# Reading a nanobody interface on CDP-paratose 2-epimerase

A lysine projects from a strand of bacterial CDP-paratose 2-epimerase, offering a binder both a positive charge and a long hydrocarbon stem. To one side lies a polar loop, and to the other a patch of hydrophobic side chains. This is our target surface, and our binder is a nanobody of 115 residues.

Target sequence: MIKNKKVLLTGGAGFIGTRICNLLYENNEILIYDNLNRNSIKNTNLLDKTNVKLVQGNILDFNYLKSVIDGFRPNIVIHLAAVAGIDTVIKNPVTTMKVNMIGTYNILEAVKNLNLDSASNAERH

Starting nanobody: EVQLVESGGGLVQTGDSLRLSCAASGSISSMDDMAWFRQAPGKQRELVARVILGDLTDYADFAKVRFTISRDTAKQTVYLQMSSLRPEDTAVYYCAVSRGLSAYWGQGTQVTVSS

The two are predicted to dock like this:
């Protein structure tokens, strides 16, 4: 069971991130990093918890992402921030590739000097 | 142990401004989160604004335009400047400091906005 951890959720304001946050918030400190293009979490009371925090940002903005990660110092990173949906991939394949690949690279680079317990990369579904 | 004392609440009219203050005693790091919450009668406590990661601010949608949170780290004090107050802002306003899973709360200060 994950408890007493600092958990960074990239893409955490969406549907999957909201569900993960609801499962983890009682026993962990959660920071959500999301550009808020989809904002399912505002329809919940999760942001009213003292240990759930939201930072609006883009994973393609490395300098800002790194400053947030350095300040929060997560133990666990759950990477959900990706362009998802088959229609989006077909219509904007270069943009989809850029977000999925460069965004993941930026997260890995930003955390490379941290002592993480674990890191996981999950596509938004 | 952290103790929090809110002040600055009161009865005001629609359109007025108020400045709430919250003084913390005990050991507070500049990296501890400080926040304002509010609770209206019969409603759940809700976030108004917070300062996280030392200097990043985050606001509830209803507060983003009309309210400003600020912190004086040297005085261990957080402020909430409220402007253009409306009757729906009537609530007990609570200061909170959070450190990991621990949260410390003040007793609250009543803000009442009349028509």
């Amino acid at each position: 069971m994950i408890k007493n951890k600092k958990v960074l959720l990239t893409g955490g304001a969406g549907f999957i991130g909201t569900r993960i946050c609801n499962l983890l918030y009682e026993n962990n400190e959660i920071l959500i990093y999301d550009n808020l293009n989809r904002n399912s979490i505002k329809n919940t009371n999760l942001l009213d918890k003292t240990n759930v925090k939201l930072v609006q940002g883009n994973i393609l903005d490395f300098n800002y992402l790194k400053s947030v990660i350095d300040g929060f110092r997560p133990n666990i990173v759950i990477h959900l921030a990706a362009v998802a949906g088959i229609d989006t991939v077909i219509k904007n394949p270069v943009t989809t590739m850029k977000v999925n690949m460069i965004g993941t690279y930026n997260i890995l680079e930003a955390v490379k000097n941290l002592n993480l317990d674990s890191a996981s990369n999950a596509e938004r579904h | 142990e952290v103790q929090l004392v809110e002040s600055g609440g009161g009865l005001v009219q629609t359109g007025d401004s108020l400045r709430l203050s919250c003084a913390a005693s005990g050991s507070i790091s500049s990296m501890d989160d400080m926040a304002w919450f509010r609770q209206a009668p019969g409603k759940q406590r809700e976030l108004v604004a917070r300062v996280i990661l030392g200097d990043l601010t985050d606001y509830a949608d209803f507060a983003k335009v009309r309210f400003t949170i600020s912190r004086d780290t040297a005085k261990q004090t957080v402020y909430l400047q409220m402007s253009s107050l409306r009757p729906e802002d009537t609530a007990v306003y609570y200061c909170a400091v959070s450190r990991g899973l621990s949260a410390y709360w003040g007793q609250g200060t009543q803000v009442t906005v009349s028509s």

Everything said here about structures and binding comes from computed predictions, not measurements. Residues are numbered sequentially along each chain, without an antibody numbering scheme.

At the start, that lysine, target Lys53, meets binder Asp33 in CDR1 and Ile52 in CDR2, while CDR3 lies against the target's loops. Each design makes one edit to the reference, the best design so far, which is initially the starting nanobody.

## 1. L101F

Is the interaction with the target likely to be reinforced by L101F? No, it is predicted to be badly undermined. Binder Leu101, in CDR3, rests against target Asn27, Asn28 and Asn51. With phenylalanine, the nanobody cannot be placed reliably, so we have no new contacts to read. Perhaps a rigid ring fits these loops less well than leucine does. We keep Leu101.

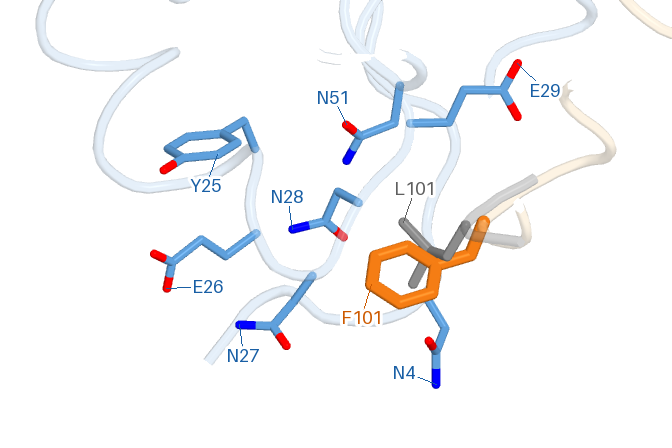
L101F is shown with the old side chain in gray, the new one in orange and target residues, including Asn27, Asn28 and Asn51, in blue. Dashes in these pictures mark polar contacts in a single prediction; the text follows the consensus of the predictions, so the two can differ.

## 2. D33P

What does D33P do to the interaction with the target? It greatly loosens the modelled interaction. Binder Asp33 lies against target Lys53 and forms a salt bridge with it, despite the like charge of target Glu29 nearby. The proline design has no dependable binding position. Losing the salt bridge is a plausible cause, and proline may also distort CDR1. Asp33 stays.

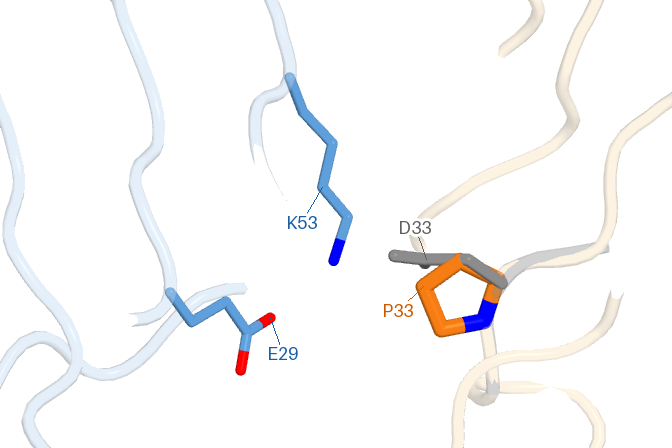
D33P is laid onto the reference pose beside target Glu29 and Lys53.

## 3. L56A

Is binding to the target lower or higher after L56A? Much lower, by prediction. Binder Leu56, in CDR2, makes a hydrophobic contact with target Val55. The alanine design yields no trustworthy complex, possibly because a methyl group is too short to cover that surface. The reference is unchanged.

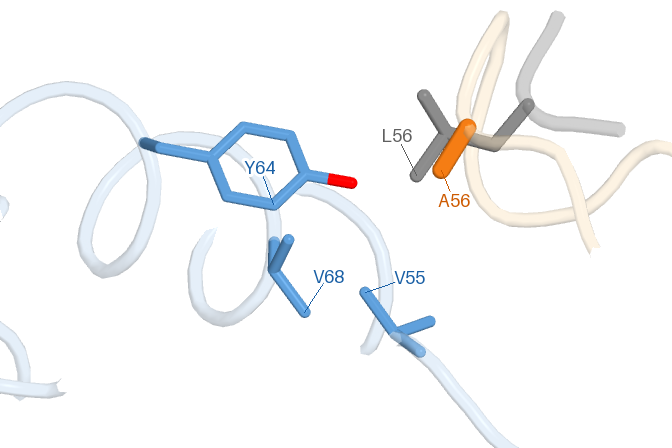
L56A appears with target Val55, Tyr64 and Val68.

## 4. D33W

True or false: D33W would boost the binder's affinity? False; predicted affinity falls steeply, and how the chains meet becomes uncertain. Tryptophan can in principle lie along a lysine's stem, but it cannot replace the salt bridge to target Lys53. Since proline fares poorly too, we may infer that a small, acidic residue suits this spot, and we retain it.

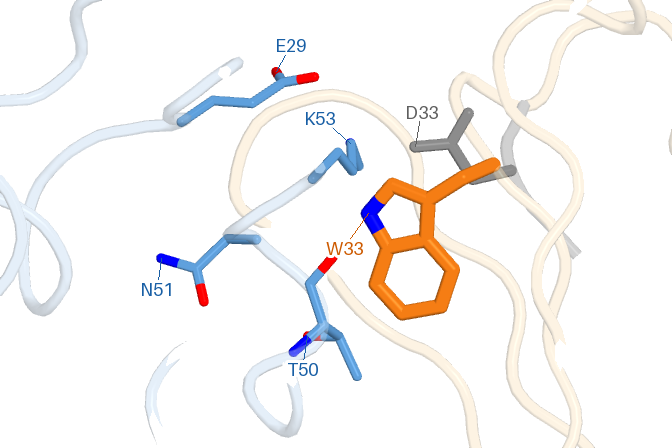
D33W is superimposed on the reference pose near target Glu29, Thr50, Asn51 and Lys53.

## 5. R50E

Would R50E be a gain or a loss for binding? A large predicted loss. Binder Arg50, in CDR2, forms hydrogen bonds with the backbone of target Leu47, Lys49 and Val52. Arginine can donate such bonds to carbonyl oxygens, whereas the shorter, negative glutamate cannot. That may be why no convincing arrangement emerges. We keep the arginine.

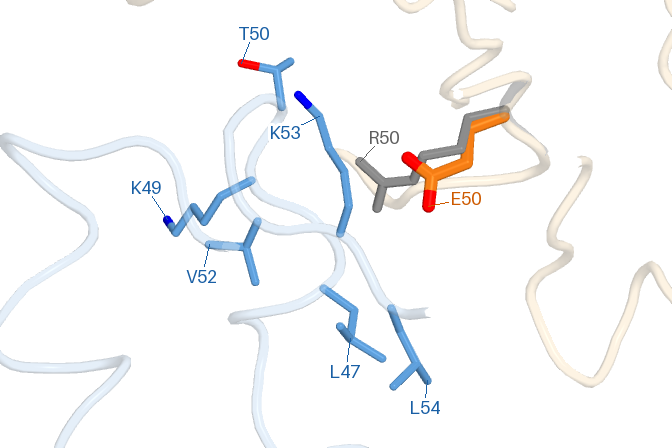
R50E is laid onto the reference pose with target residues including Leu47, Lys49 and Val52.

## 6. R50Q

Is R50Q likely to reinforce the interaction? No, it is expected to undermine it severely, and the binder's placement is unresolved. Glutamine is neutral and can donate hydrogen bonds, so negative charge alone cannot explain both results at this position. Engaging the backbone from target Leu47 to Val52 probably takes arginine's reach, its charge or both. Arg50 remains.

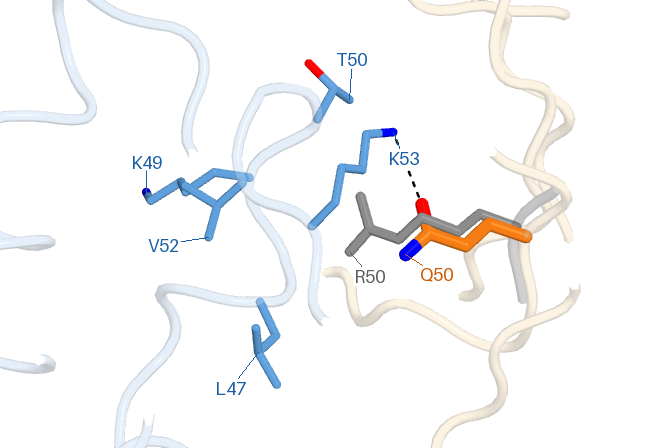
R50Q faces target Leu47, Lys49, Thr50, Val52 and Lys53.

## 7. L101P

What happens to the interaction with L101P? In the prediction, it loosens drastically. Leucine's packing against target Asn27, Asn28 and Asn51 gives way to a complex too uncertain to interpret. Proline has less reach and constrains the backbone. Together with the phenylalanine result, this suggests that leucine's size and flexibility matter, and it stays.

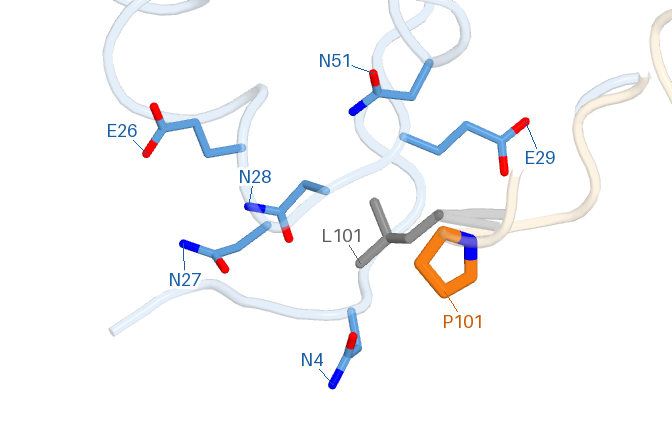
L101P is overlaid on the reference pose near target Asn27, Asn28 and Asn51.

## 8. L53P

Is binding lower or higher after L53P? Computed binding is far lower. Binder Leu53, in CDR2, sits on the hydrophobic patch of target Leu31, Val68 and Phe72. With proline, no reliable docking is found. It would probably cover less of the patch and could bend the loop, though we cannot separate those effects. The reference stands.

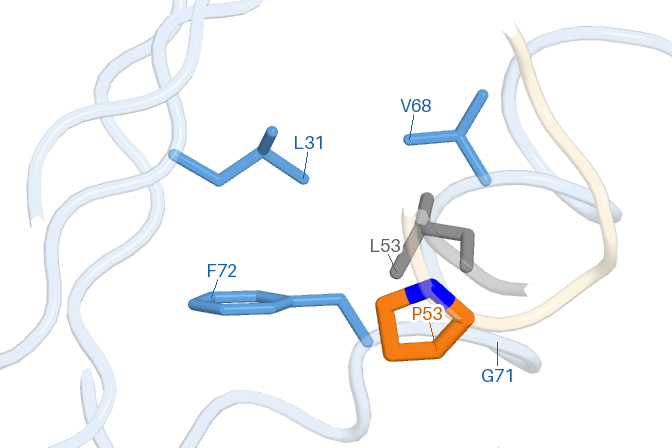
L53P is shown against target Leu31, Val68, Gly71 and Phe72.

## 9. G100T

True or false: G100T would raise affinity for the target? False; expected affinity drops sharply. Binder Gly100, in CDR3, only grazes target Glu29 and Asn51, and the threonine design has no well-defined placement, so contacts do not explain the result. Glycine may permit a turn or a close approach that a branched side chain prevents. We keep Gly100.

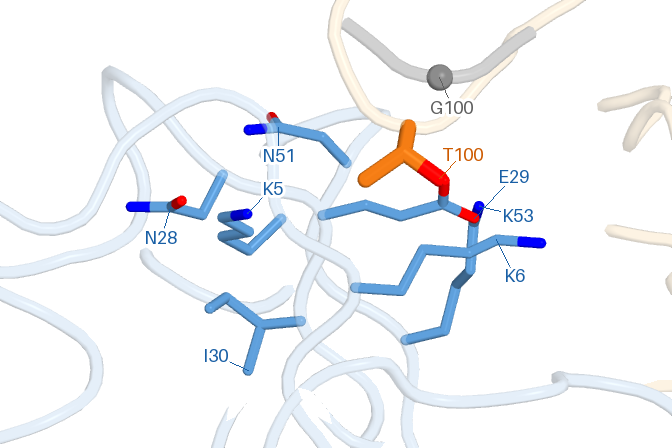
G100T is laid onto the reference pose among target residues including Asn28, Glu29 and Asn51.

## 10. S98L

Would S98L be a gain or a loss for binding? A predicted gain. Binder Ser98, in CDR3, hardly reaches target Thr50, whereas leucine packs against it. Elsewhere, binder Phe37 loses its contact with target Asp48. Threonine carries a methyl group as well as a hydroxyl, so covering it with a nonpolar side chain plausibly outweighs that loss. S98L is carried forward as the new reference.

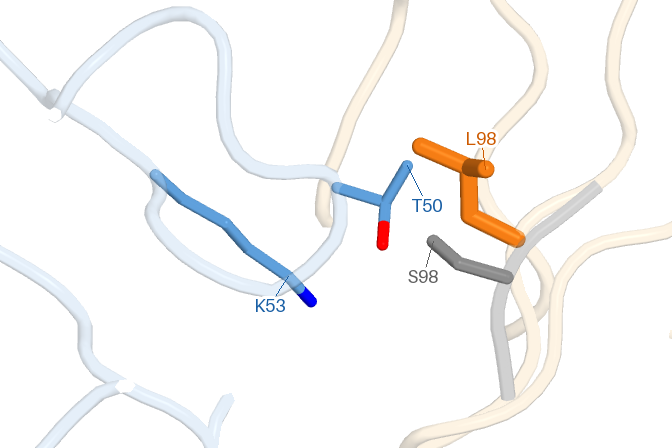
S98L appears beside target Thr50 and Lys53.

## 11. L98F

Is the interaction likely to be reinforced by L98F? No, the prediction has it heavily undermined. Leucine's contact with target Thr50 is exchanged for an unsettled binding position. Binder Ala103 and Trp105 also lie against that threonine, so there may be room for leucine but too little for an aromatic ring. The reference keeps Leu98.

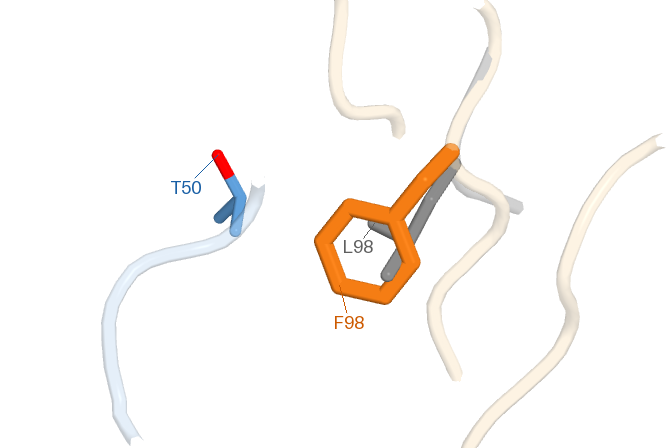
L98F is shown next to target Thr50.

## 12. D58R

What does D58R do to the interaction? It loosens the predicted interaction greatly. Binder Asp58, in CDR2, only brushes target Leu54, while arginine packs against it. Binder Leu53 also gains target Gly71, and binder Arg50 loses its hydrogen bond to the backbone of target Leu47.

These contacts do not readily explain so large a drop. One possibility is repulsion from placing another positive charge near binder Arg50 and target Lys53. The edit is set aside.

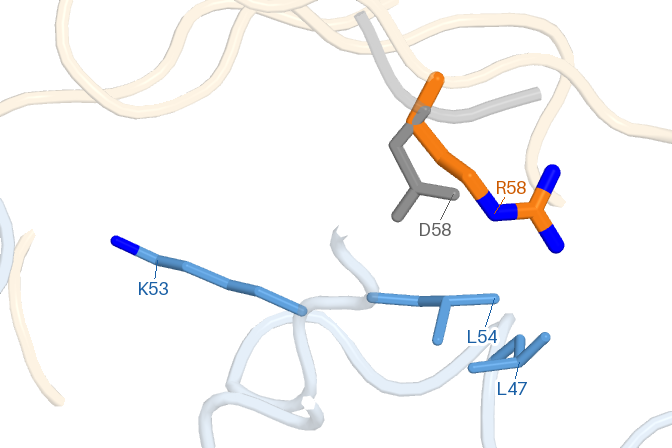
D58R is drawn with target Leu47, Lys53 and Leu54.

## 13. D58Y

Is binding lower or higher after D58Y? Higher, by prediction. Where aspartate merely skims target Leu54, tyrosine lies against both target Leu47 and Leu54. Its broad, uncharged ring plausibly suits these leucines better than either charged side chain does.

The surroundings shift too. Binder Arg50 now leans on target Lys53, despite their like charges, and loses its bond to the backbone of target Leu47. Binder Leu53 trades target Leu31 for Gly71, and binder Phe37 leaves target Thr50. Notice that D58R loses the same hydrogen bond, so that loss alone is unlikely to decide either outcome. D58Y joins S98L in the reference.

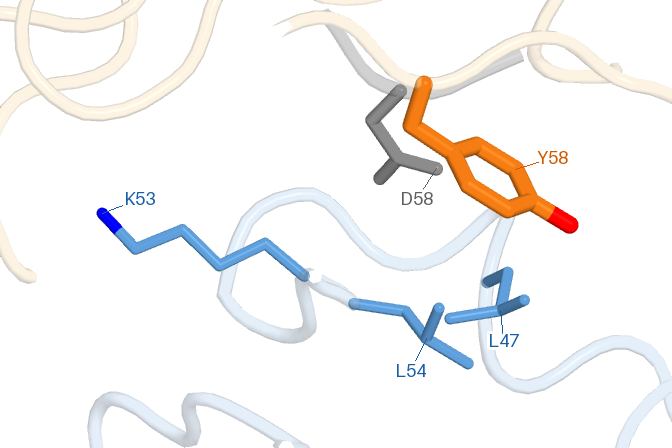
D58Y is drawn with target Leu47, Lys53 and Leu54.

## 14. L56V

True or false: L56V would boost affinity? False; modelled affinity goes far down. In the current reference, binder Leu56 touches target Val55 and Tyr64, but the valine design cannot be positioned with confidence. Valine is hydrophobic too, yet it is shorter and branches nearer the backbone. Like alanine, it may fall short of the surface. Leu56 stays.

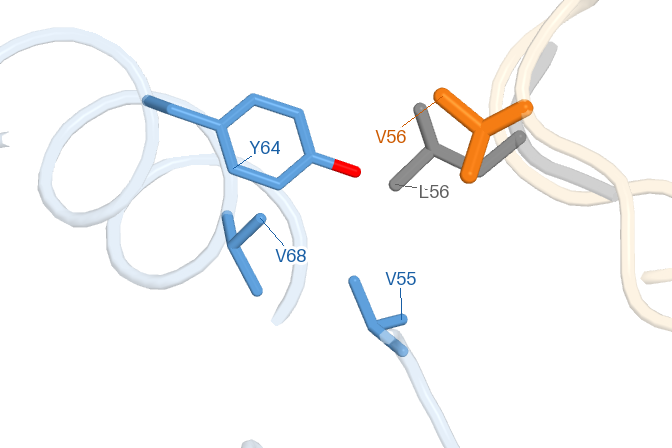
L56V is overlaid on the reference pose beside target Val55, Tyr64 and Val68.

## 15. L56F

Would L56F be a gain or a loss for binding? A heavy loss is predicted, with no dependable complex to show what replaces leucine's contacts with target Val55 and Tyr64. Smaller and larger hydrophobic residues have now both fared badly, which suggests that this position selects for shape. The reference is unchanged.

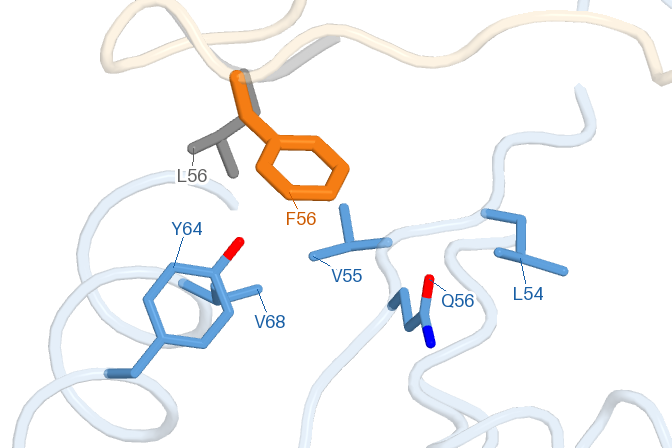
L56F appears among target Leu54, Val55, Gln56, Tyr64 and Val68.

## 16. R50E

With Leu98 and Tyr58 now in the binder, is R50E likely to reinforce the interaction? No, it is again predicted to undermine it severely. Here binder Arg50 bonds to the backbone of target Thr50 and Val52 and rests against target Lys53. Glutamate could in principle attract that lysine, yet it leaves the binding geometry in doubt. The backbone hydrogen bonds appear to be worth more than relief from like charges. Arg50 is kept.

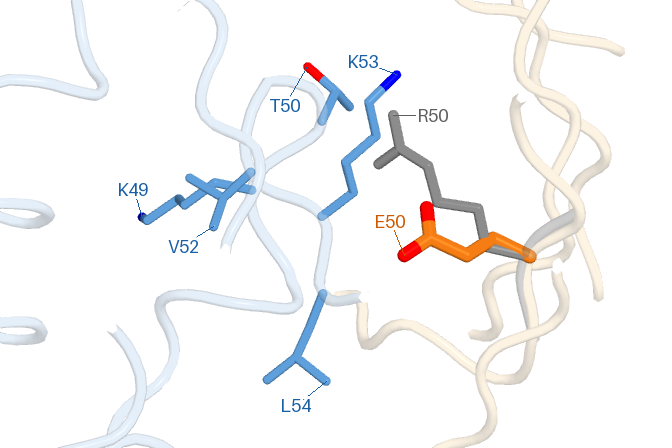
R50E is laid onto the reference pose near target Thr50, Val52 and Lys53.

## What does this target want from a binder?

The best design overall carries S98L and D58Y. It is predicted to bind far better than the starting nanobody, and its interface is modelled with confidence.

Final nanobody: EVQLVESGGGLVQTGDSLRLSCAASGSISSMDDMAWFRQAPGKQRELVARVILGDLTYYADFAKVRFTISRDTAKQTVYLQMSSLRPEDTAVYYCAVLRGLSAYWGQGTQVTVSS

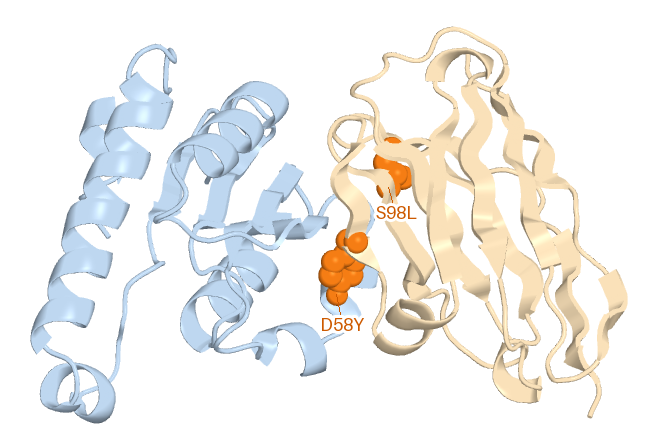
The whole final complex shows the target in pale blue and the binder in pale orange, with the S98L and D58Y side chains as orange spheres.

At the polar centre, the predictions favor an aspartate at binder position 33 to pair with target Lys53, and an arginine at position 50 to reach the target's backbone. In the framework, binder Asp61 forms a salt bridge with target Lys42, and binder Phe37 and Leu47 meet target Asp48, although no edit tests these contacts.

Across CDR2, they favor well-fitted hydrophobic surfaces: binder Leu53 on target Val68, Gly71 and Phe72, binder Leu56 on target Val55 and Tyr64, and the ring of binder Tyr58 on target Leu47 and Leu54. In CDR3, they favor leucine at 98 against target Thr50, glycine at 100, and leucine at 101 among the target's asparagines.

They disfavor proline at binder positions 33, 53 and 101, aromatic bulk at 33, 56, 98 and 101, shorter side chains at 50 and 56, arginine at 58 and threonine at 100. Both predicted gains come from turning a marginal contact into close packing with an uncharged side chain of suitable size, while keeping the residues that already engage the target.